# Side-chain swaps at the interface of a nanobody and a recombinase

The target, a recombinase family protein from Peribacillus (possibly just one domain): MLIKTVAIYNRISRDNNESEDVLLNHRTITKRLCESKSYKYKLYEEIESGGKFEERKVLLQLLKDIAQGLYDGLVVVELSRIARDNLYSQMIAKVLEENDVPIITPSRIFNLNDESDRFMFDVSLTFI

The starting binder, a nanobody of 112 residues: EVQLVESGGGLVQAGGSLRLSCVASGITRIDDILAWYRQPPGNERDWVATILAQYTILADSVKGRFTVSRDNAKNTLYLQMNSLEPEDTATYYCWDIDSDIWGQGTLVTVSS

Backbone model:
Amino acid sequence: MLIKTVAIYNRISRDNNESEDVLLNHRTITKRLCESKSYKYKLYEEIESGGKFEERKVLLQLLKDIAQGLYDGLVVVELSRIARDNLYSQMIAKVLEENDVPIITPSRIFNLNDESDRFMFDVSLTFI
Amino acid sequence: EVQLVESGGGLVQAGGSLRLSCVASGITRIDDILAWYRQPPGNERDWVATILAQYTILADSVKGRFTVSRDNAKNTLYLQMNSLEPEDTATYYCWDIDSDIWGQGTLVTVSS
């Protein structure tokens, strides 16, 4: 599948003592990846704090946009930033799988319709 | 402008059932991301369920007892609550995530 238009998802958590500098670094990494591959992209960025429902708003908008067919891929700095969502991990996997949207990281591309890659995503949810 | 109105709350015996409704107004809101939350007396709001397009997810505490559905023609989100327990006593709220609009809430009281 040819990847042309992607969403970038960057998330940090105040509970993990992550500063805005971490978000800026992840933004730089993911933007550079997209530029190196000539992807058109839109940024979705989220700062989670204290388990409040409002910090999920950007993720859910991203999933809605993916379900509407707006993107060929989802770019994250590492798999854990999308795979380890305590509330929505199963919905994330289902939306990506059903819409054939791979997860793109600097190190590799994960296709959740591939059993090995789906297992890697699932292991990240359960045991990492 | 989006408005949300919950209904269907009331007093019910443990083991009983209720169906809550959340009617959304605002003609462009049919595909909005909607959620059910509940606030037990004296406690914080707890997430109950989210519906996004055809996808739904429920909190572990209500899985198998509650179901969520949407009637797009009526712009209505439903929460079917079965096998109710006293711990389900709460004010139930509907939330439109896109607009950050909450309904006024509907009180559910489950007596033992």

The site on the target combines helical residues, including Lys57, Leu60, Lys64 and Met91, with loop residues such as Phe53, Leu87 and Tyr88. The nanobody meets it with all three CDR loops and part of its framework. Numbering runs sequentially along each chain, without an antibody scheme.

Every complex here is a computer model, and every binding outcome is a prediction drawn from those models. Each mutant is made from the best design so far, the current lead, and compared with it.

## CDR3 and CDR2 along the target's helices

What happens with aspartate in place of Ile97, a CDR3 residue resting on the target's Lys57 and Leu60? The swap is predicted to diminish binding sharply. No reliable pose emerges, perhaps because a short, charged side chain covers that greasy surface poorly.

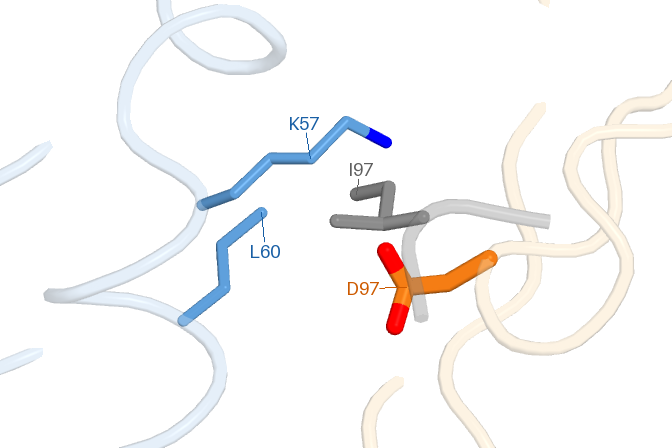
Aspartate in place of Ile97 by the target's Lys57 and Leu60, with the old side chain gray, the new one orange and target residues blue. Each close-up shows one of several predicted models, with close polar atoms joined by dashes; a bond that most other predictions lack is treated as absent in the text.

How about leucine in place of Ala53, which sits in CDR2 without a lasting target contact? This is predicted to boost binding, and the mutant becomes the current lead. Leucine reaches the target's Lys64, probably gaining from the hydrocarbon stem that lies behind lysine's charged tip.

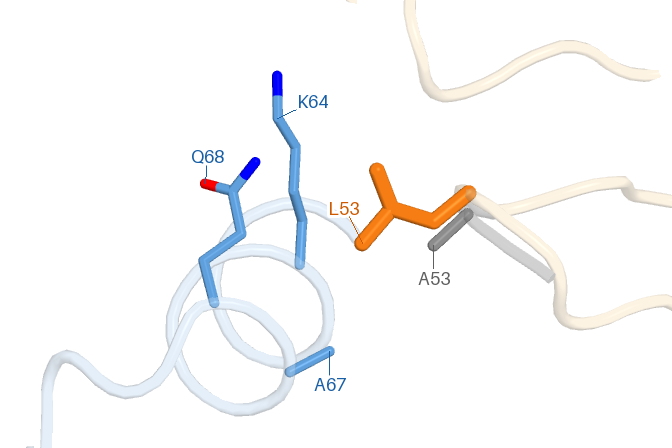
Leucine in place of Ala53, with the target's Lys64, Ala67 and Gln68.

Does tyrosine in place of Thr56, a CDR2 residue that just grazes the target's Met91, change anything? It is predicted to be neutral, so the lead stands. The ring also only grazes Met91, and new contacts from the binder's Trp47 and Thr50 bring no evident benefit.

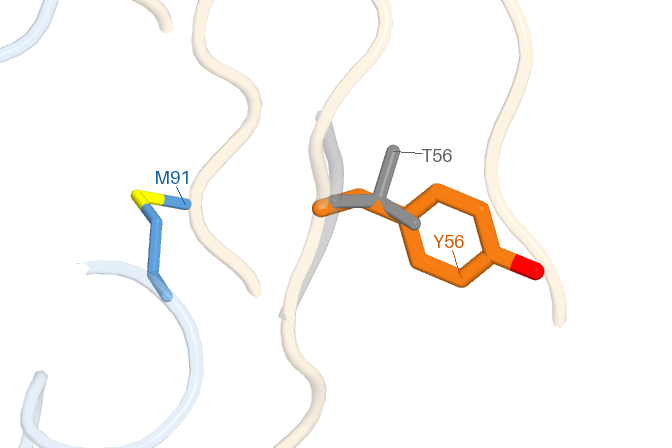
Tyrosine in place of Thr56, beside the target's Met91.

What of aspartate in place of Ile33 together with threonine in place of Tyr55? In CDR1, Ile33 lies against the target's Leu60 and Lys64. In CDR2, Tyr55 covers the target's Met91, Lys94, Val95 and Glu98 and hydrogen-bonds to Glu98 and Asn99. The mutant is a poorer predicted binder. In a different pose, Asp33 forms a salt bridge with Lys64, while Thr55 merely brushes the target's Ala67. Lost packing is a plausible cause, but either swap could be responsible.

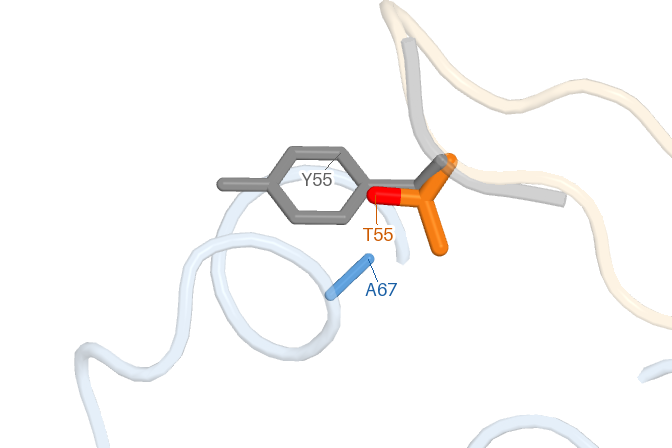
Threonine in place of Tyr55 near the target's Ala67, with the old binder laid onto the new pose.

Next, what about glycine in place of Asp100, the CDR3 residue that forms a salt bridge with the target's Lys57? The swap is predicted to be harmless, though the lead stays. Glycine makes no lasting contact, and the binder's Asp32 and Tyr37 lose contacts too. Water may compete well for this charge pair, leaving it worth little.

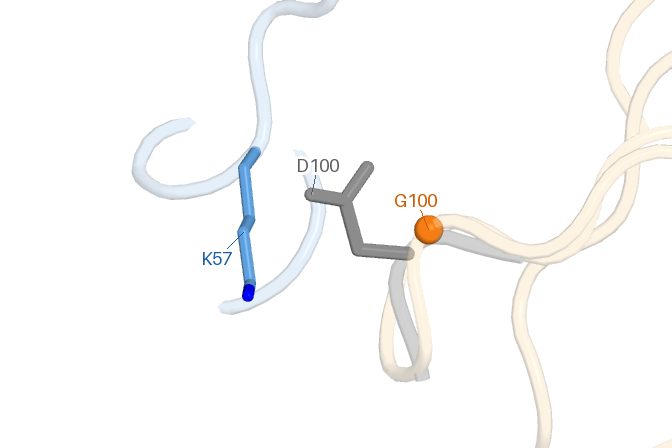
Glycine in place of Asp100, with the target's Lys57.

How does the binder fare with glutamate in place of Ile33 and tryptophan in place of Ile97? Both isoleucines touch the target's Leu60, with Ile33 also on Lys64 and Ile97 on Lys57. The pair is predicted to be strongly deleterious. The modeling finds no convincing pose, so the new charge and the new bulk cannot be judged separately.

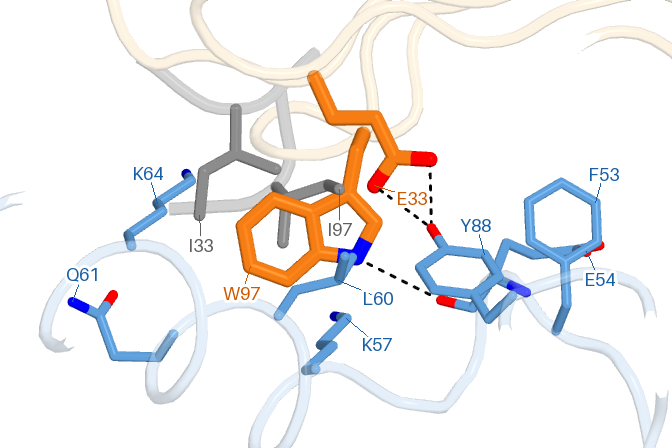
Glutamate in place of Ile33 and tryptophan in place of Ile97, around the target's Lys57, Leu60 and Lys64.

## CDR2 between Tyr88 and Lys64 of the target

What comes of alanine in place of Ile57, the CDR2 residue lying on the target's Tyr88 and Met91? It is predicted to boost binding greatly, and this mutant takes over as the current lead. Alanine touches the same two residues, so the contacts alone don't explain the gain. The space may be tight, with a methyl group fitting where isoleucine crowds.

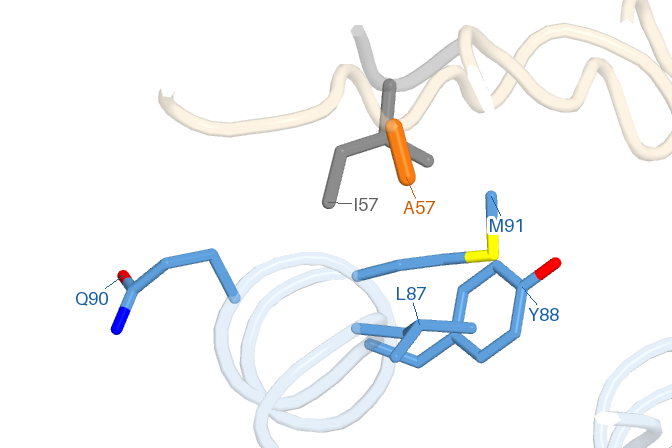
Alanine in place of Ile57, with the target's Leu87, Tyr88, Gln90 and Met91.

And histidine in place of Leu53, with phenylalanine in place of Asp100? Leu53 leans on the target's Lys64, while Asp100 now only skims its Lys57. This mutant is a much poorer predicted binder. Histidine scarcely meets the target's Lys64, Ala67 and Gln68. Phenylalanine settles on Lys57, but the binder's Trp95 loses that lysine and its Trp102 loses the target's Phe53. These losses may matter, though neither swap can be singled out.

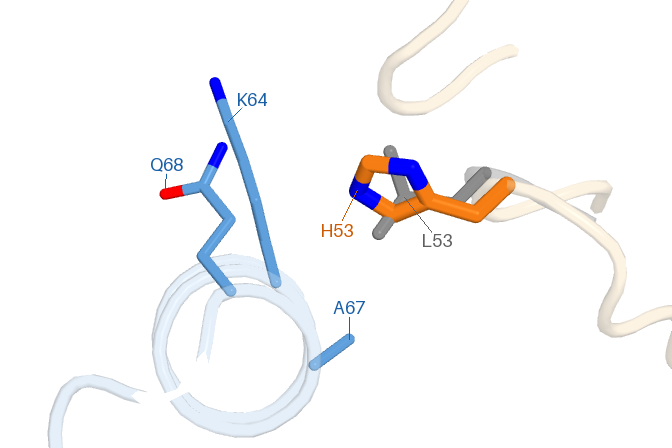
Histidine in place of Leu53, near the target's Lys64, Ala67 and Gln68.

What about alanine in place of Thr56, still in glancing contact with the target's Met91? Predicted binding is essentially unchanged, and so is the lead. Alanine keeps the faint contact. With small and large side chains performing alike, this position probably contributes little.

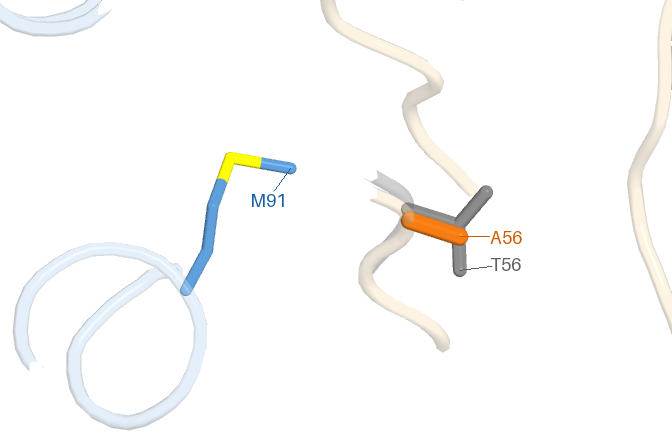
Alanine in place of Thr56, beside the target's Met91.

## Around the target's Leu60 and its neighboring helix

What follows from serine in place of Asp98, a CDR3 residue lightly touching the target's Gln61 and Lys64? The swap is predicted to be very harmful. Serine holds no regular contact and the pose shifts, pulling the binder's Trp47 and Thr50 off the target's Tyr88. Asp98 forms a salt bridge with Lys64 in the starting model, so its charge may help position the binder.

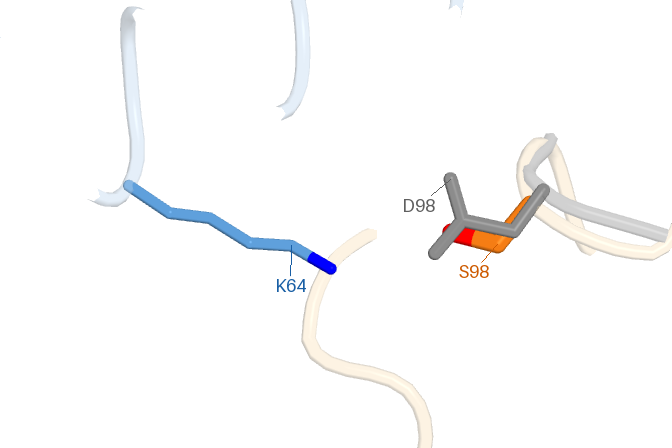
Serine in place of Asp98 near the target's Lys64, with the old binder laid onto the new pose.

How does phenylalanine do in place of Ile33, on the target's Leu60 and Lys64? It is predicted to diminish binding severely. The ring keeps Leu60 but trades Lys64 for the target's Gln61, and the binder's Trp95 loses the target's Lys57. Both side chains are hydrophobic, so size and shape are the likely problem.

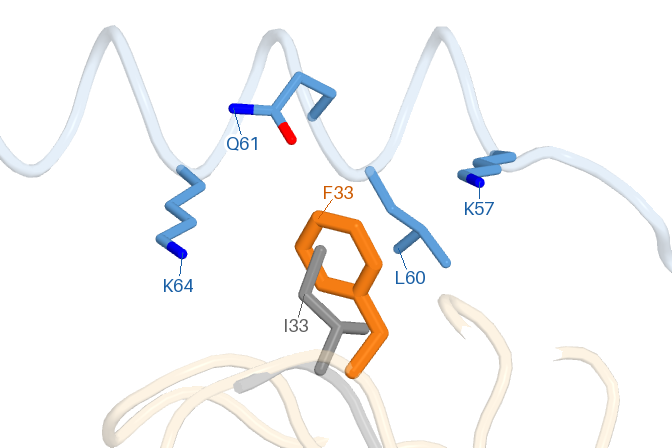
Phenylalanine in place of Ile33, among the target's Lys57, Leu60, Gln61 and Lys64.

What does aspartate do in place of Tyr55, which spans the target's helix from Met91 to Asn99? The prediction is that it is deleterious. Aspartate still touches Met91 and makes a salt bridge with the target's Lys94, but it gives up Val95 and both hydrogen bonds and sits near the negative Glu98. One charge pair apparently cannot replace the ring's broad coverage.

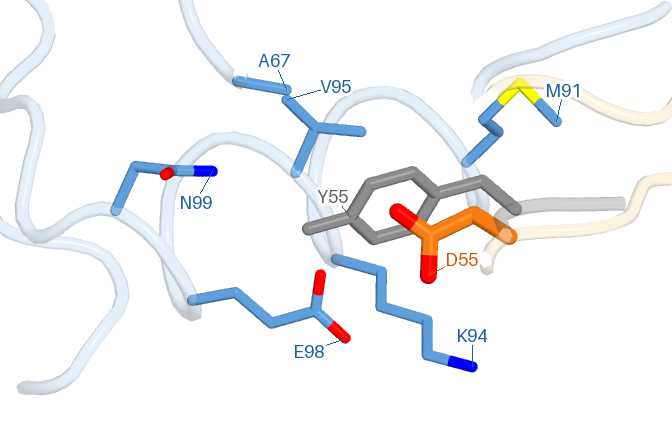
Aspartate in place of Tyr55, with the target's Met91, Lys94, Val95, Glu98 and Asn99.

How about glutamate in place of Ile97, which in this lead rests on the target's Lys57? The mutant is a poorer predicted binder. The pose moves, and glutamate forms a salt bridge with the target's Arg56 and a hydrogen bond with its Tyr88. Meanwhile the binder's Trp47 and Thr50 leave Tyr88, and its Tyr37 leaves the target's Phe53. As with aspartate, an acid here seems incompatible with the original arrangement.

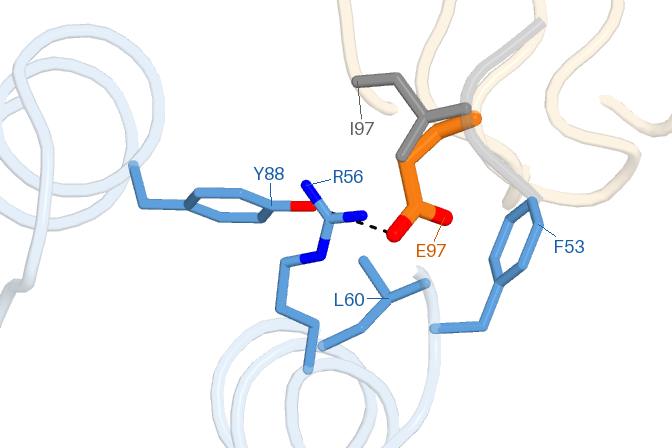
Glutamate in place of Ile97 with the target's Phe53, Arg56, Leu60 and Tyr88, the old binder laid onto the new pose.

What if histidine goes in place of Ile33, on the target's Leu60 and Lys64, and arginine in place of Ala57, on its Tyr88 and Met91? Together they are predicted to be highly deleterious. No dependable pose is found. Both put larger, polar groups where space seems limited, and either could be the cause.

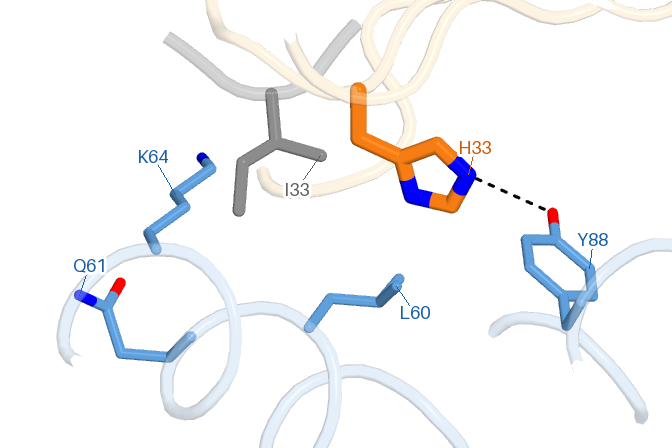
Histidine in place of Ile33, with the target's Leu60, Gln61, Lys64 and Tyr88.

Does tyrosine in place of Leu53, against the target's Lys64, make a difference? It is predicted to be neutral, and leucine stays. Tyrosine extends to the target's Ala67 and Gln68, hydrogen-bonding to the latter, and the binder's Asp31 gains a salt bridge with Lys64. However, the binder's Leu52 loses the target's Met91, which may offset those gains.

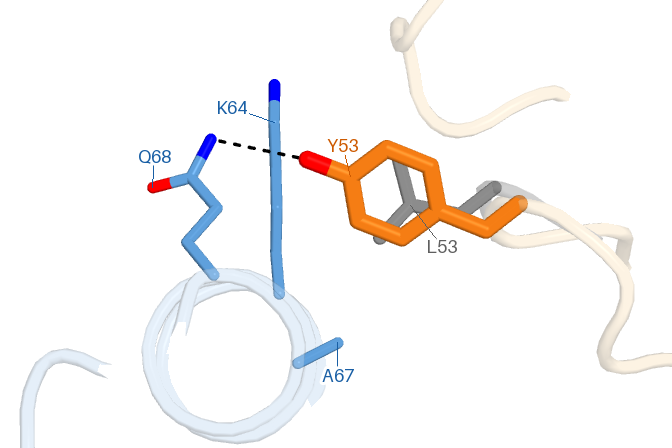
Tyrosine in place of Leu53, with the target's Lys64, Ala67 and Gln68.

## The target's loops and the contacts of CDR2

What happens with leucine in place of Arg29 and glutamate in place of Trp95? Arg29 in CDR1 has no lasting target contact, while Trp95 in CDR3 lies across the target's Phe53, Glu55 and Lys57. The pair is predicted to be beneficial, and both swaps enter the current lead. Leu29 stays clear of the target, Glu95 forms a salt bridge with Lys57 despite the like charge of Glu55 nearby, and the binder's Leu53 reaches the target's Gln68. The bridge is a tempting explanation, but neither swap is tested alone.

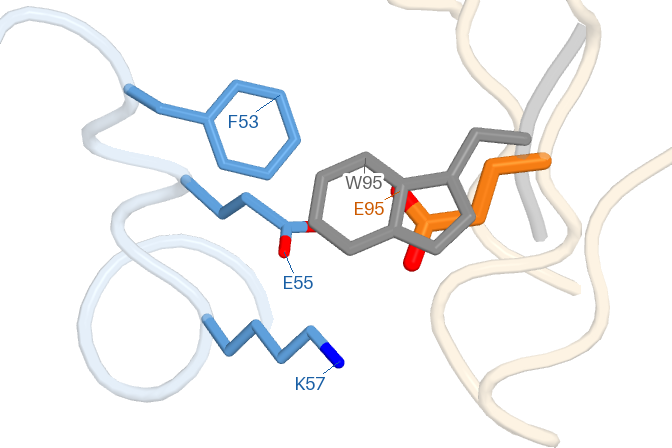
Glutamate in place of Trp95, with the target's Phe53, Glu55 and Lys57.

How about lysine in place of Ala57, which now rests on the target's Tyr88? This mutant is a far poorer predicted binder. Lysine touches Tyr88 too, so the contacts offer no explanation, though a long, charged chain would plausibly suit a cramped spot badly.

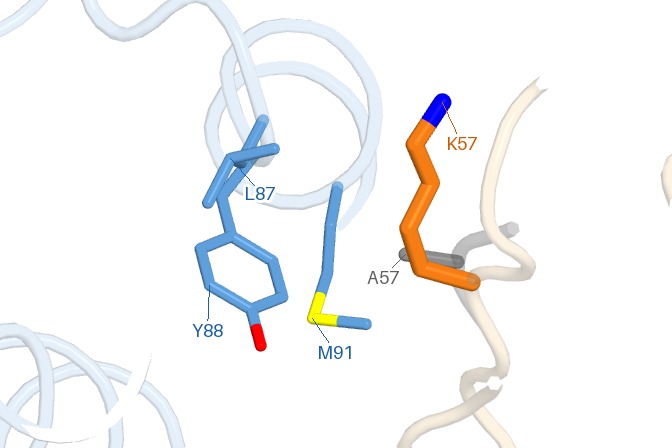
Lysine in place of Ala57, with the target's Leu87, Tyr88 and Met91.

What of asparagine in place of Asp32, which brushes the target's Lys64 from CDR1, plus serine in place of Ala57, on its Tyr88? The combination is predicted to be harmful. Asparagine keeps the light contact, while serine touches the target's Tyr88 and Met91 and hydrogen-bonds to its Leu87 backbone. The binder's Trp47 loses a hydrogen bond to Tyr88, and its Leu53 loses the target's Gln68. Either the removed charge or the added hydroxyl might be responsible.

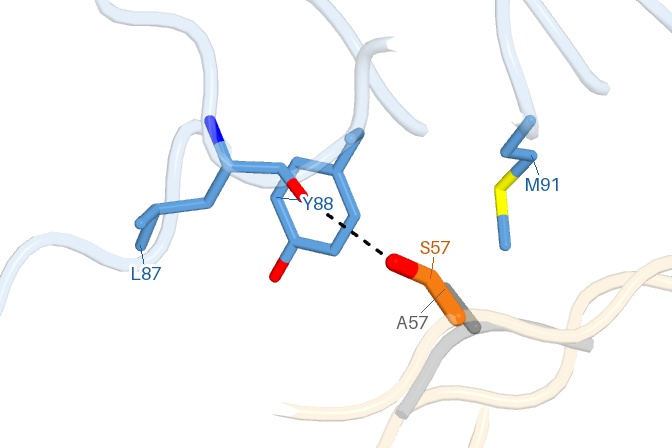
Serine in place of Ala57, with the target's Leu87, Tyr88 and Met91.

What does glutamine do in place of Leu52, the CDR2 residue nestled among the target's Leu60, Leu63, Lys64 and Met91? It is predicted to diminish binding drastically. No credible pose results, probably because this oily hollow offers an amide few hydrogen-bond partners.

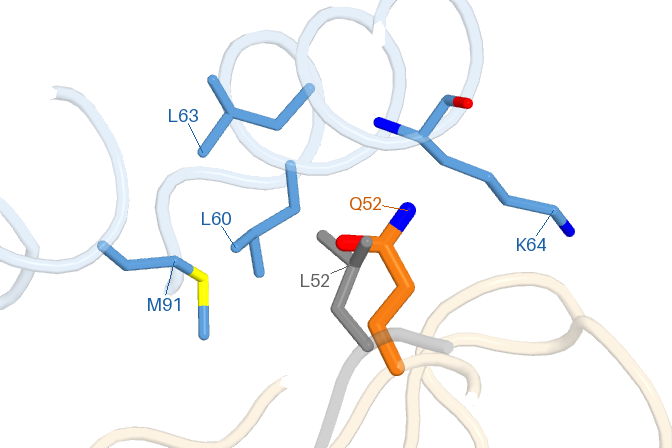
Glutamine in place of Leu52 by the target's Leu60, Leu63, Lys64 and Met91, with the mutant laid onto the earlier pose.

## What this target asks of a binder

The best design carries Leu29, Leu53, Ala57 and Glu95. It has a confidently modeled interface and is a far better predicted binder than the start.

Its sequence: EVQLVESGGGLVQAGGSLRLSCVASGITLIDDILAWYRQPPGNERDWVATILLQYTALADSVKGRFTVSRDNAKNTLYLQMNSLEPEDTATYYCEDIDSDIWGQGTLVTVSS

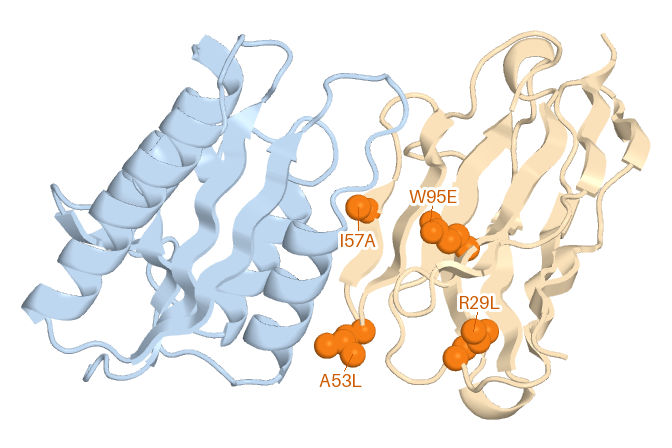
The final complex, with the target pale blue, the binder pale orange and side chains that differ from the start as orange spheres.

The predictions favor aliphatic side chains along the target's Lys57, Leu60 and Lys64: the binder's Ile33, Leu52 and Ile97, with leucine or tyrosine at binder position 53. They favor Tyr55 across the target's Met91 helix and a small alanine at binder position 57, against the target's Tyr88. The binder's framework completes the modeled interface, with Tyr37, Arg45 and Trp102 on the target's Phe53, and Trp47 joining CDR2's Thr50 on Tyr88.

Acids appear useful where they meet the target's lysines. The binder's Asp98 is worth keeping and Glu95 is promising, while Asp100 can give way to glycine and position 56 is tolerant.

In the binder, the predictions argue against acids at 55 or 97, a polar amide at 52, a bulky ring at 33 and long side chains at 57. A new salt bridge or hydrogen bond is no guarantee of better predicted binding, especially when it costs existing packing or moves the pose.